The target was protein PufQ from Rhodovulum sulfidophilum: MTDQTSDVHMVRGHRPPKAEFMVYFTIIFIAALPLAFIASFLAMVRQGDLKTKGPIARAWSQARIITPMIFSA

The starting binder was an antibody Fv, a pair of heavy-chain and light-chain variable domains: VH: QVQLVQSGAEVKKPGASVKVSCKAFGYTFTLNFMHWVRQAPGQGLEWVGWIFLGKGRTNYAQKFQGRVTMTRDTSISTAYMELSRLRSDDTAVYYCARNSIFTLKLDIWGQGTMVTVSS VL: DIQMTQSPSSVSASVGDRVTIACRASESIDGLLNWYQQRPGKAPQLLIYADDILASGVPSRFSGSGSGTDFTLTINSLQPEDFATYYCQQVVSTPWTFGGGTKLEIK

Predicted structure:
């Protein structure tokens, strides 16, 4: 069991305001997009193939995983 | 240019505490998580936890909950991991590793700090 | 916790060989898997992230693939400097667990 202070609050836990979460998610997603496109382009050049996931899906996953880490802990 | 430099090796007795430092160079410290990963001699990698360097929030593996404390000092770009009530099975190399808030990877690792716990 | 199982635990191969290392997750991880290389006496280094994207500076002889729970790292045309231990890691949920490692020995 992870003993985080947040475990004590989970029943009625404080969630970040929807707007603040959305702002962080959007910032991370938008910043990750160009990185994901560059990575896909470089992979095409270096590895000679198209990757299983597109760059948009990868940027979405990054934002989805990282944003709660910033607010949960 | 971008690097993490850790404090030197430590020898401790059971029951003591150890505090390992990890100083960051060449990037914006507060837009990152710092993960701590340890490796017992001849063994694999074991995730200890992370600290969000911007706000100081932490997340620890269950195994270490109650014994580990991760902190940082943003004025000197340094993260710390303190492990208390040391046991002989805590003997390991402890690594810090960077995780940018924009990626899902540990792309920069410190050189490691050997912590030896012996009576 | 998501368990990561690597196989084989060790492999011995010659320079020029093609080597494949497997990593299995206890539940689907949506391609959120990284590979690390650790040379003897050194810190781990990122090799591949997001299942199949090579990290900066990593030679193209390395490749990753997989889906769902089953992932592989492939080294085409093994070189002497590839003597190392390789670890997979899931980055879907904390704890970001590692596989047990695969030691690659060069004949």
């Amino acid at each position: 069991m992870t003993d985080q202070t947040s475990d004590v609050h989970m029943v009625r836990g404080h969630r970040p305001p929807k707007a603040e979460f959305m702002v962080y998610f959007t910032i991370i997603f938008i910043a990750a997009l160009p990185l994901a496109f560059i990575a896909s382009f470089l992979a095409m050049v270096r590895q000679g193939d198209l990757k299983t996931k597109g760059p948009i899906a990868r940027a979405w996953s990054q934002a989805r995983i990282i944003t709660p880490m910033i607010f949960s802990a | 240019q971008v690097q993490l430099v850790q404090s030197g090796a430590e020898v401790k007795k059971p029951g003591a505490s150890v505090k390992v430092s990890c100083k960051a160079f060449g990037y914006t410290f507060t837009l990152n998580f710092m993960h701590w990963v340890r490796q017992a001699p001849g063994q694999g990698l074991e995730w200890v936890g992370w600290i969000f360097l911007g706000k100081g929030r932490t997340n620890y593996a269950q195994k270490f909950q109650g014994r580990v404390t991760m902190t940082r000092d943003t004025s000197i770009s340094t993260a710390y991991m303190e492990l208390s009530r040391l046991r002989s099975d805590d003997t390991a190399v402890y690594y810090c590793a960077r995780n940018s808030i924009f990626t899902l990877k540990l792309d920069i690792w410190g050189q490691g700090t050997m912590v030896t716990v012996s009576s | 916790d998501i368990q990561m199982t690597q196989s084989p635990s060790s492999v011995s191969a010659s320079v020029g060989d093609r080597v494949t290392i497997a990593c299995r997750a206890s539940e689907s991880i949506d391609g959120l898997l990284n590979w690390y290389q650790q040379r003897p006496g050194k810190a781990p280094q990122l090799l591949i992230y997001a299942d199949d994207i090579l990290a900066s500076g990593v030679p193209s002889r390395f490749s990753g693939s997989g889906s769902g729970t089953d992932f592989t790292l492939t080294i085409n045309s093994l070189q002497p400097e590839d003597f190392a231990t390789y670890y997979c890691q899931q980055v879907v949920s904390t704890p970001w667990t590692f596989g047990g490692g695969t030691k690659l020995e060069i004949k």

The mostly helical site had two kinds of surface. Target I65, I66, M69 and I70 formed a hydrophobic patch, covered mainly by heavy-chain loops. A polar, positively charged region, including target R46, K51, K53 and R64, faced the light chain.

Residues are numbered sequentially along each chain, not by an antibody scheme. All structures and binding effects here came from computation, not measurement. Each round mutated the working design, meaning the best one up to that point.

## Round 1: heavy-chain L104T

Heavy-chain L104, in CDR-H3, rested against target Q62, I65 and I66. The L104T variant was predicted to bind about as well as the starting design, and was not kept. Threonine held those contacts and added hydrogen bonds to target Q62, perhaps offsetting its smaller hydrophobic surface.

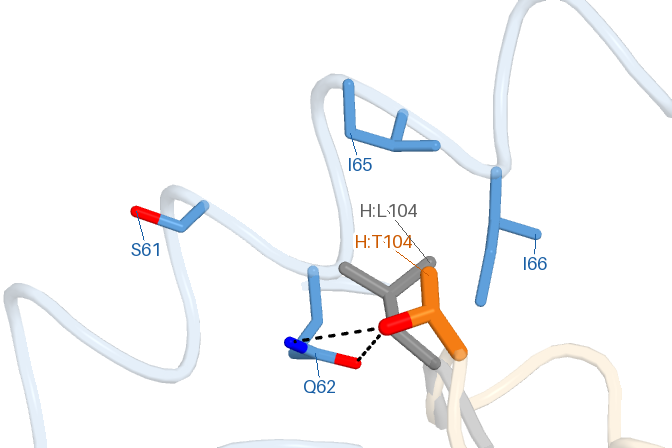
Heavy-chain L104T, with the old side chain gray, the new one orange, and target S61, Q62, I65 and I66 blue. In every panel, a dashed line is a polar contact in that particular model; the text follows the consensus of the predictions, so the two can differ.

## Round 2: light-chain L54Q

Light-chain L54, in CDR-L2, lay along target R46 and Q47. Basically, L54Q pushed predicted binding neither way, so leucine stayed. Glutamine was apparently long enough to preserve the packing, and its new hydrogen bond to target R46 came with losses at nearby light-chain D52.

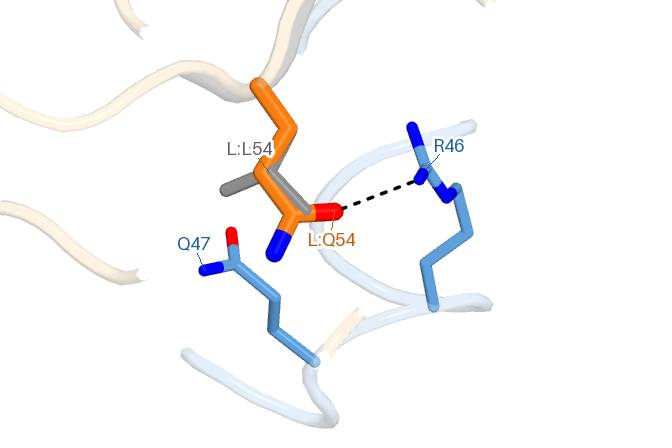
Light-chain L54Q beside target R46 and Q47.

## Round 3: heavy-chain R57M/L104V, light-chain V91M

Heavy-chain R57 in CDR-H2 touched target A73, and heavy-chain L104 met target Q62, I65 and I66. Light-chain V91 in CDR-L3 grazed target I65. Predicted affinity after these mutations stood far below that of the working design, and they were dropped. The complex could not be modelled reliably, leaving no contacts to explain why.

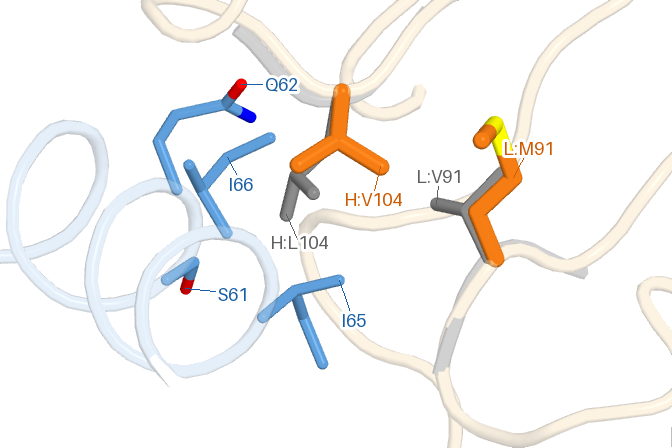
Heavy-chain L104V and light-chain V91M near target Q62, I65 and I66.

## Round 4: light-chain V92D/T94R

In CDR-L3, light-chain V92 only brushed target I65, and light-chain T94 had no consistent partner. Under V92D/T94R, computed affinity moved upward, and this became the working design. The aspartate formed a salt bridge with target R64, while the arginine lay against target M69. Either could have helped, since both positions had been nearly idle.

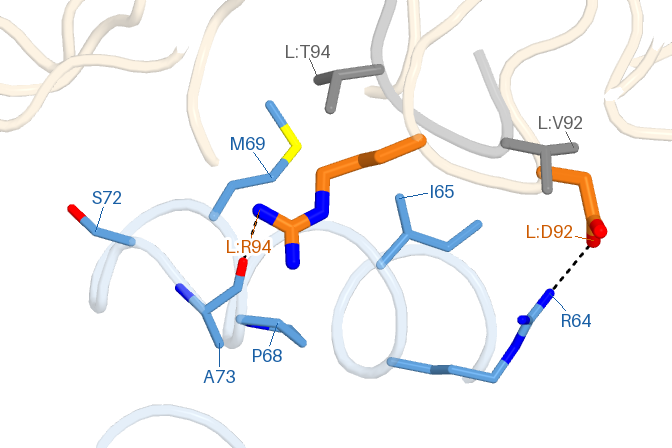
Light-chain V92D/T94R with target R64, I65, P68 and M69.

## Round 5: heavy-chain K55S/I101V, light-chain L32E

Heavy-chain K55 in CDR-H2 skimmed target E20, Y24 and F71. Heavy-chain I101 in CDR-H3 touched target I66 and made a backbone hydrogen bond to target Q62. Light-chain L32 in CDR-L1 met target I65. The variant was predicted to bind slightly better, and all three mutations were carried forward.

Serine made no lasting contact, and valine kept isoleucine's. Glutamate still touched target I65 and added a salt bridge to target K53, a plausible benefit that was never tested alone.

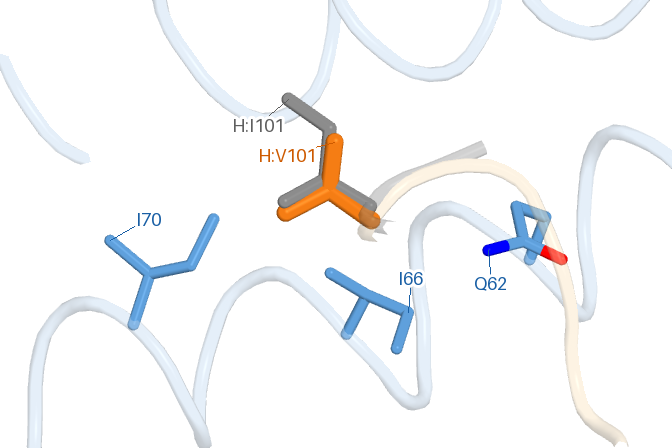
Heavy-chain I101V with target Q62, I66 and I70.

## Round 6: light-chain S56E/R94Y

Light-chain S56 in CDR-L2 grazed target R46, and light-chain R94 now hydrogen-bonded to target S72. S56E/R94Y pushed predicted binding downward and was discarded. Glutamate formed no salt bridge with target R46, and tyrosine found no stable partner, so the pair seemed to give up a contact without replacing it locally.

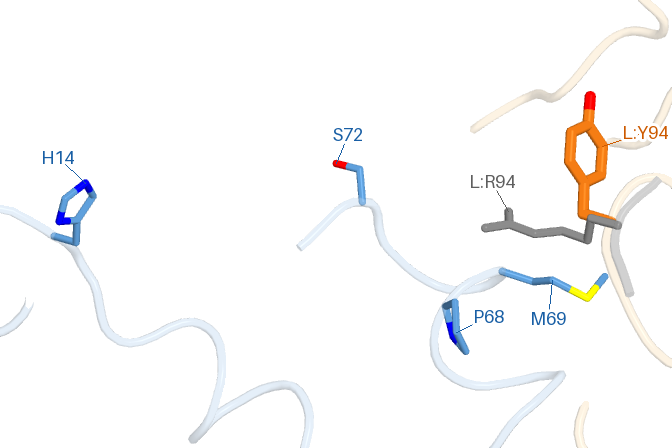
Light-chain R94Y near target P68, M69 and S72.

## Round 7: light-chain R94Y

This time light-chain R94, with its hydrogen bond to target S72, was changed alone. Modelled affinity after R94Y stood below that of the working design, so arginine stayed. Tyrosine again failed to engage, suggesting that a bulky, rigid ring suited this spot poorly. That could account for round 6 too.

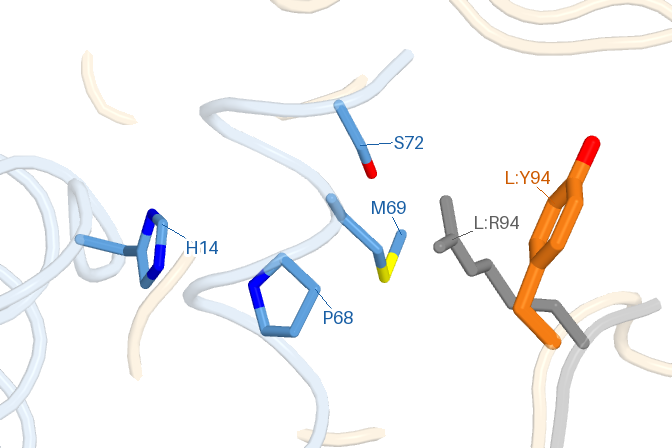
Light-chain R94Y with target H14, P68, M69 and S72.

## Round 8: heavy-chain F33I, light-chain I53E

Heavy-chain F33 in CDR-H1 spanned target I66, M69 and I70, while light-chain I53 in CDR-L2 touched target T52. Under this pair, predicted affinity fell steeply, and neither was kept. Of the ring's partners, isoleucine reached only target M69. The glutamate gained a salt bridge to target K51, so lost hydrophobic packing looked the likelier cause.

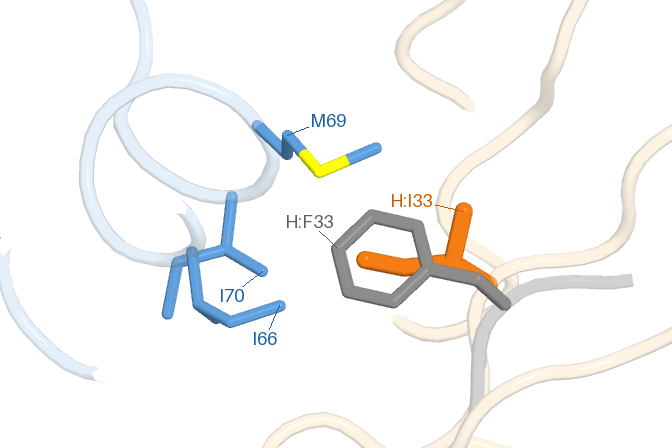
Heavy-chain F33I facing target I66, M69 and I70.

## Round 9: light-chain D30Q/D92Y/W96M

Light-chain D30 in CDR-L1 formed a salt bridge with target K53, as light-chain D92 did with target R64. Light-chain W96 in CDR-L3 leaned on target M69. The variant was predicted to bind worse and was set aside. The salt bridges vanished, though glutamine kept a backbone hydrogen bond to target K53 and methionine still met target M69. Lost charge pairing or the missing tryptophan ring might have been responsible.

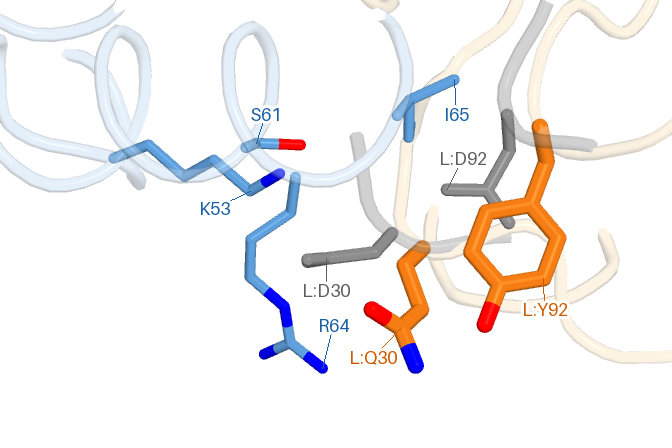
Light-chain D30Q/D92Y near target K53, R64 and I65.

## Round 10: light-chain L54S

Light-chain L54 lay against target R46 and Q47, with a backbone hydrogen bond to the latter. L54S nudged computed binding slightly downward and was not adopted. Serine made a backbone hydrogen bond to target R46 but lost the packing. Since glutamine had been tolerated, side-chain length probably mattered more than hydrophobicity.

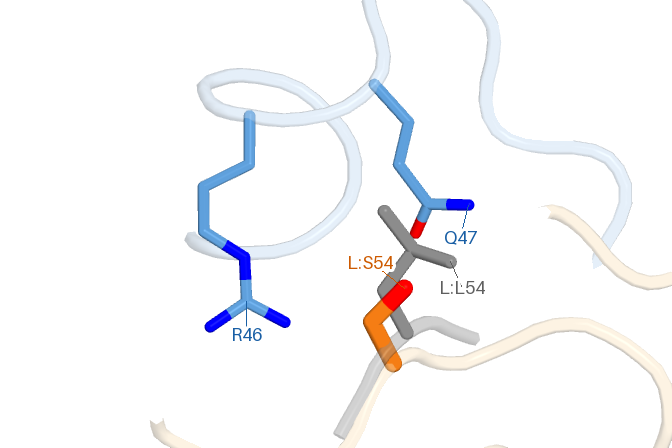
Light-chain L54S beside target R46 and Q47.

## Round 11: heavy-chain F33L, light-chain S56W

Heavy-chain F33 covered target I66, M69 and I70, while light-chain S56 hardly reached target R46. Predicted affinity after these mutations stood below that of the working design, and both were dropped. Tryptophan stayed peripheral. Leucine held target M69 and I70 but missed I66, suggesting that it could not match the reach of a flat ring.

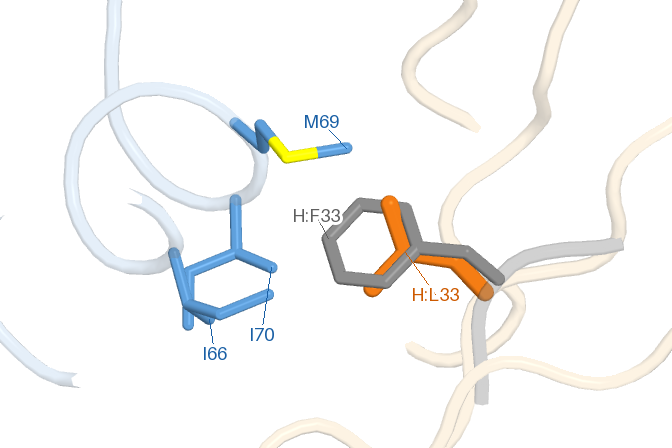
Heavy-chain F33L facing target I66, M69 and I70.

## Round 12: heavy-chain N99D/F102Y

In CDR-H3, heavy-chain N99 brushed target I66, and heavy-chain F102 sat against target A31 and L35. Under N99D/F102Y, computed affinity dropped sharply, and the pair was rejected. No dependable bound structure emerged. Placing a charge or a hydroxyl beside hydrophobic residues may have been costly, but there were no contacts to confirm it.

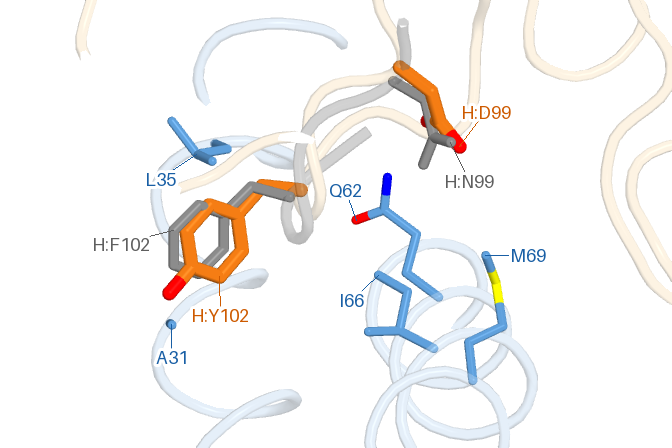
Heavy-chain N99D/F102Y near target A31, L35 and I66.

## Round 13: heavy-chain F33A

Here the only change was to remove the heavy-chain F33 ring from target I66, M69 and I70. The F33A variant was predicted to bind far worse, so phenylalanine stayed. Alanine scarcely reached target M69, and heavy-chain F102 lost its hold on target A31 and L35. The ring probably both covered the patch and helped seat CDR-H3.

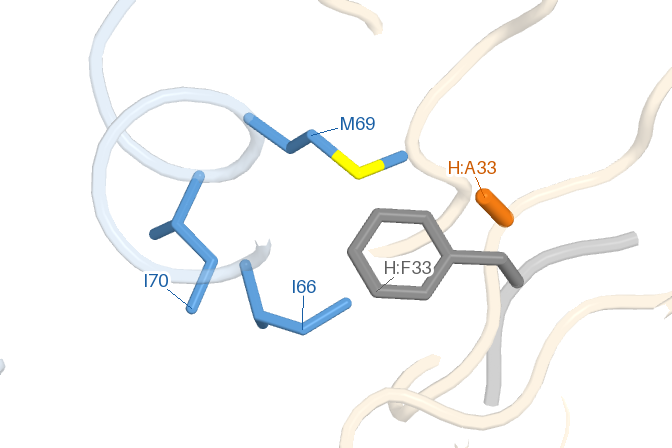
Heavy-chain F33A facing target I66, M69 and I70.

## Round 14: light-chain D92Y

Light-chain D92, the salt-bridge partner of target R64, was now mutated alone. Basically, D92Y left predicted binding where it was, and aspartate was retained. Tyrosine lost the bridge and only grazed target I65. That bridge therefore looked dispensable, pointing to light-chain D30Q, W96M or a combined effect in round 9.

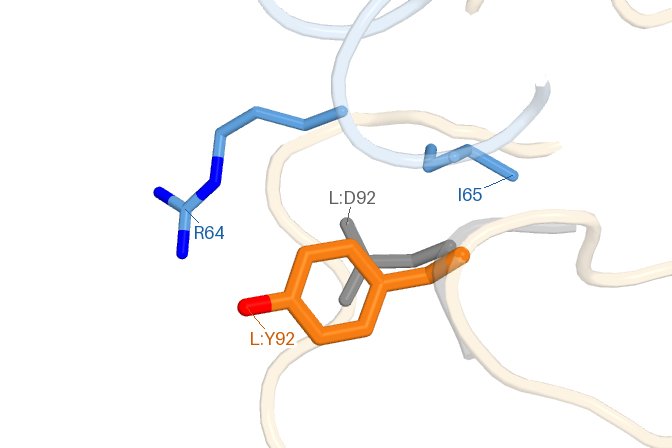
Light-chain D92Y beside target R64 and I65.

## Round 15: heavy-chain F52Y, light-chain R94S

Heavy-chain F52 in CDR-H2 touched target I70, and light-chain R94 hydrogen-bonded to target S72. Modelled affinity after the pair stood about level with that of the working design, which stayed unchanged. Tyrosine kept the target I70 contact, serine met target M69, and heavy-chain R57 picked up a hydrogen bond to target S72. Arginine thus seemed replaceable at light-chain 94, at least in this combination.

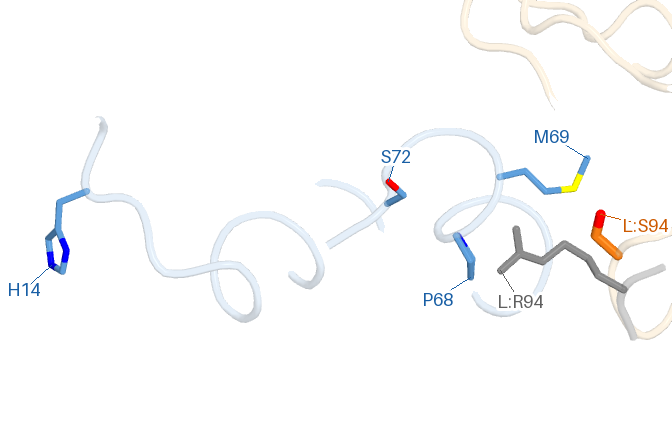
Light-chain R94S near target P68, M69 and S72.

## Round 16: heavy-chain W50F, light-chain D52L/I53A

Heavy-chain W50 in CDR-H2 rested on target M69. In CDR-L2, light-chain D52 hydrogen-bonded to target Q47 and T52, and light-chain I53 touched target T52. Under these mutations, predicted affinity hardly moved, and none was kept.

Phenylalanine still met target M69. Leucine kept the backbone bond to target Q47 and traded target T52 for K51, while alanine made little contact. A new salt bridge from light-chain E32 to target R58 may have helped compensate.

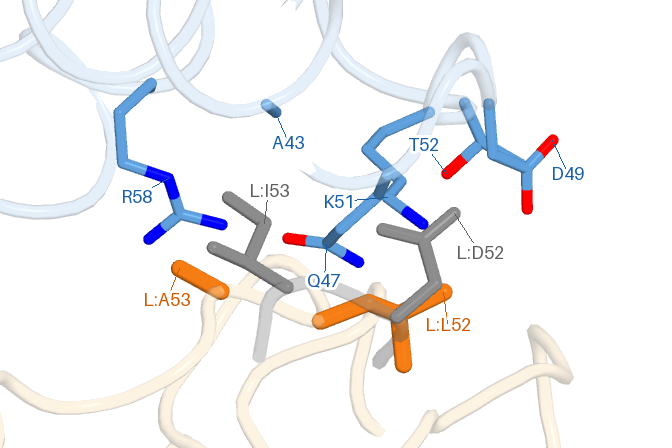
Light-chain D52L/I53A with target Q47, K51, T52 and R58.

## Round 17: heavy-chain K105Y

Heavy-chain K105 in CDR-H3 had no persistent contact with the target. The K105Y variant was predicted to bind better and became the working design. Tyrosine had no such contact either, so direct interactions did not explain the gain. Light-chain A50 gained a backbone hydrogen bond to target T52, and light-chain D52 reached target L50, hinting at an indirect effect on how the loops sat.

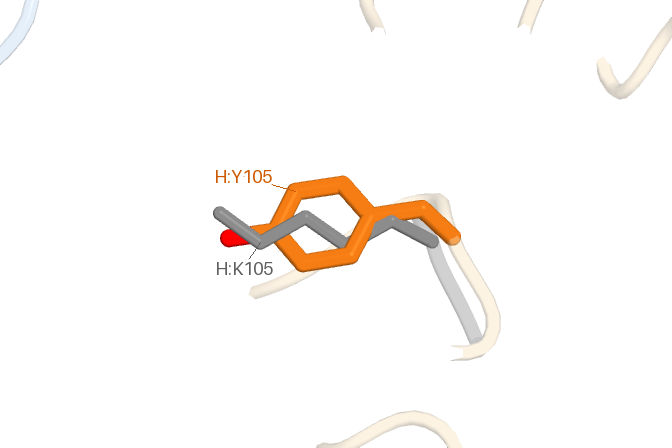
Heavy-chain K105Y, with no target residue close enough to draw.

## What the predictions favored

The best design came from round 17 and was predicted to bind far better than the start. It carried heavy-chain K55S/I101V/K105Y and light-chain L32E/V92D/T94R.

Its sequence was: VH: QVQLVQSGAEVKKPGASVKVSCKAFGYTFTLNFMHWVRQAPGQGLEWVGWIFLGSGRTNYAQKFQGRVTMTRDTSISTAYMELSRLRSDDTAVYYCARNSVFTLYLDIWGQGTMVTVSS VL: DIQMTQSPSSVSASVGDRVTIACRASESIDGELNWYQQRPGKAPQLLIYADDILASGVPSRFSGSGSGTDFTLTINSLQPEDFATYYCQQVDSRPWTFGGGTKLEIK

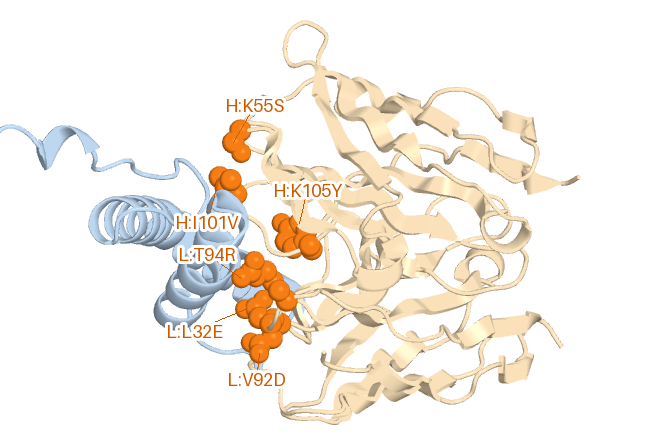
The final complex, with the target pale blue, the binder pale orange, and side chains that differ from the start as orange spheres.

Above all, the predictions favored an aromatic cover over target I66, M69 and I70. Phenylalanine at heavy-chain 33 had the clearest support, with heavy-chain W50 and F52 and light-chain W96 sharing the patch. Variants with other aromatics at heavy-chain 50 or 52 held level. In CDR-H3, heavy-chain V101, F102 and L104 extended the hydrophobic contact while the backbone hydrogen-bonded to target Q62. Just off the interface, tyrosine was preferred to lysine at heavy-chain 105.

On the polar side, the favored design placed acidic light-chain D30 and E32 beside target K53, though neither was tested alone, and the light-chain D92 bridge to target R64 appeared optional. Light-chain 54 did best with a side chain long enough to lie along target R46 and Q47.

The predictions argued against shrinking heavy-chain F33, putting tyrosine at light-chain 94, or making CDR-H3 more polar with heavy-chain N99D/F102Y. They also disfavored light-chain D30Q/D92Y/W96M and, strongly, heavy-chain R57M/L104V combined with light-chain V91M.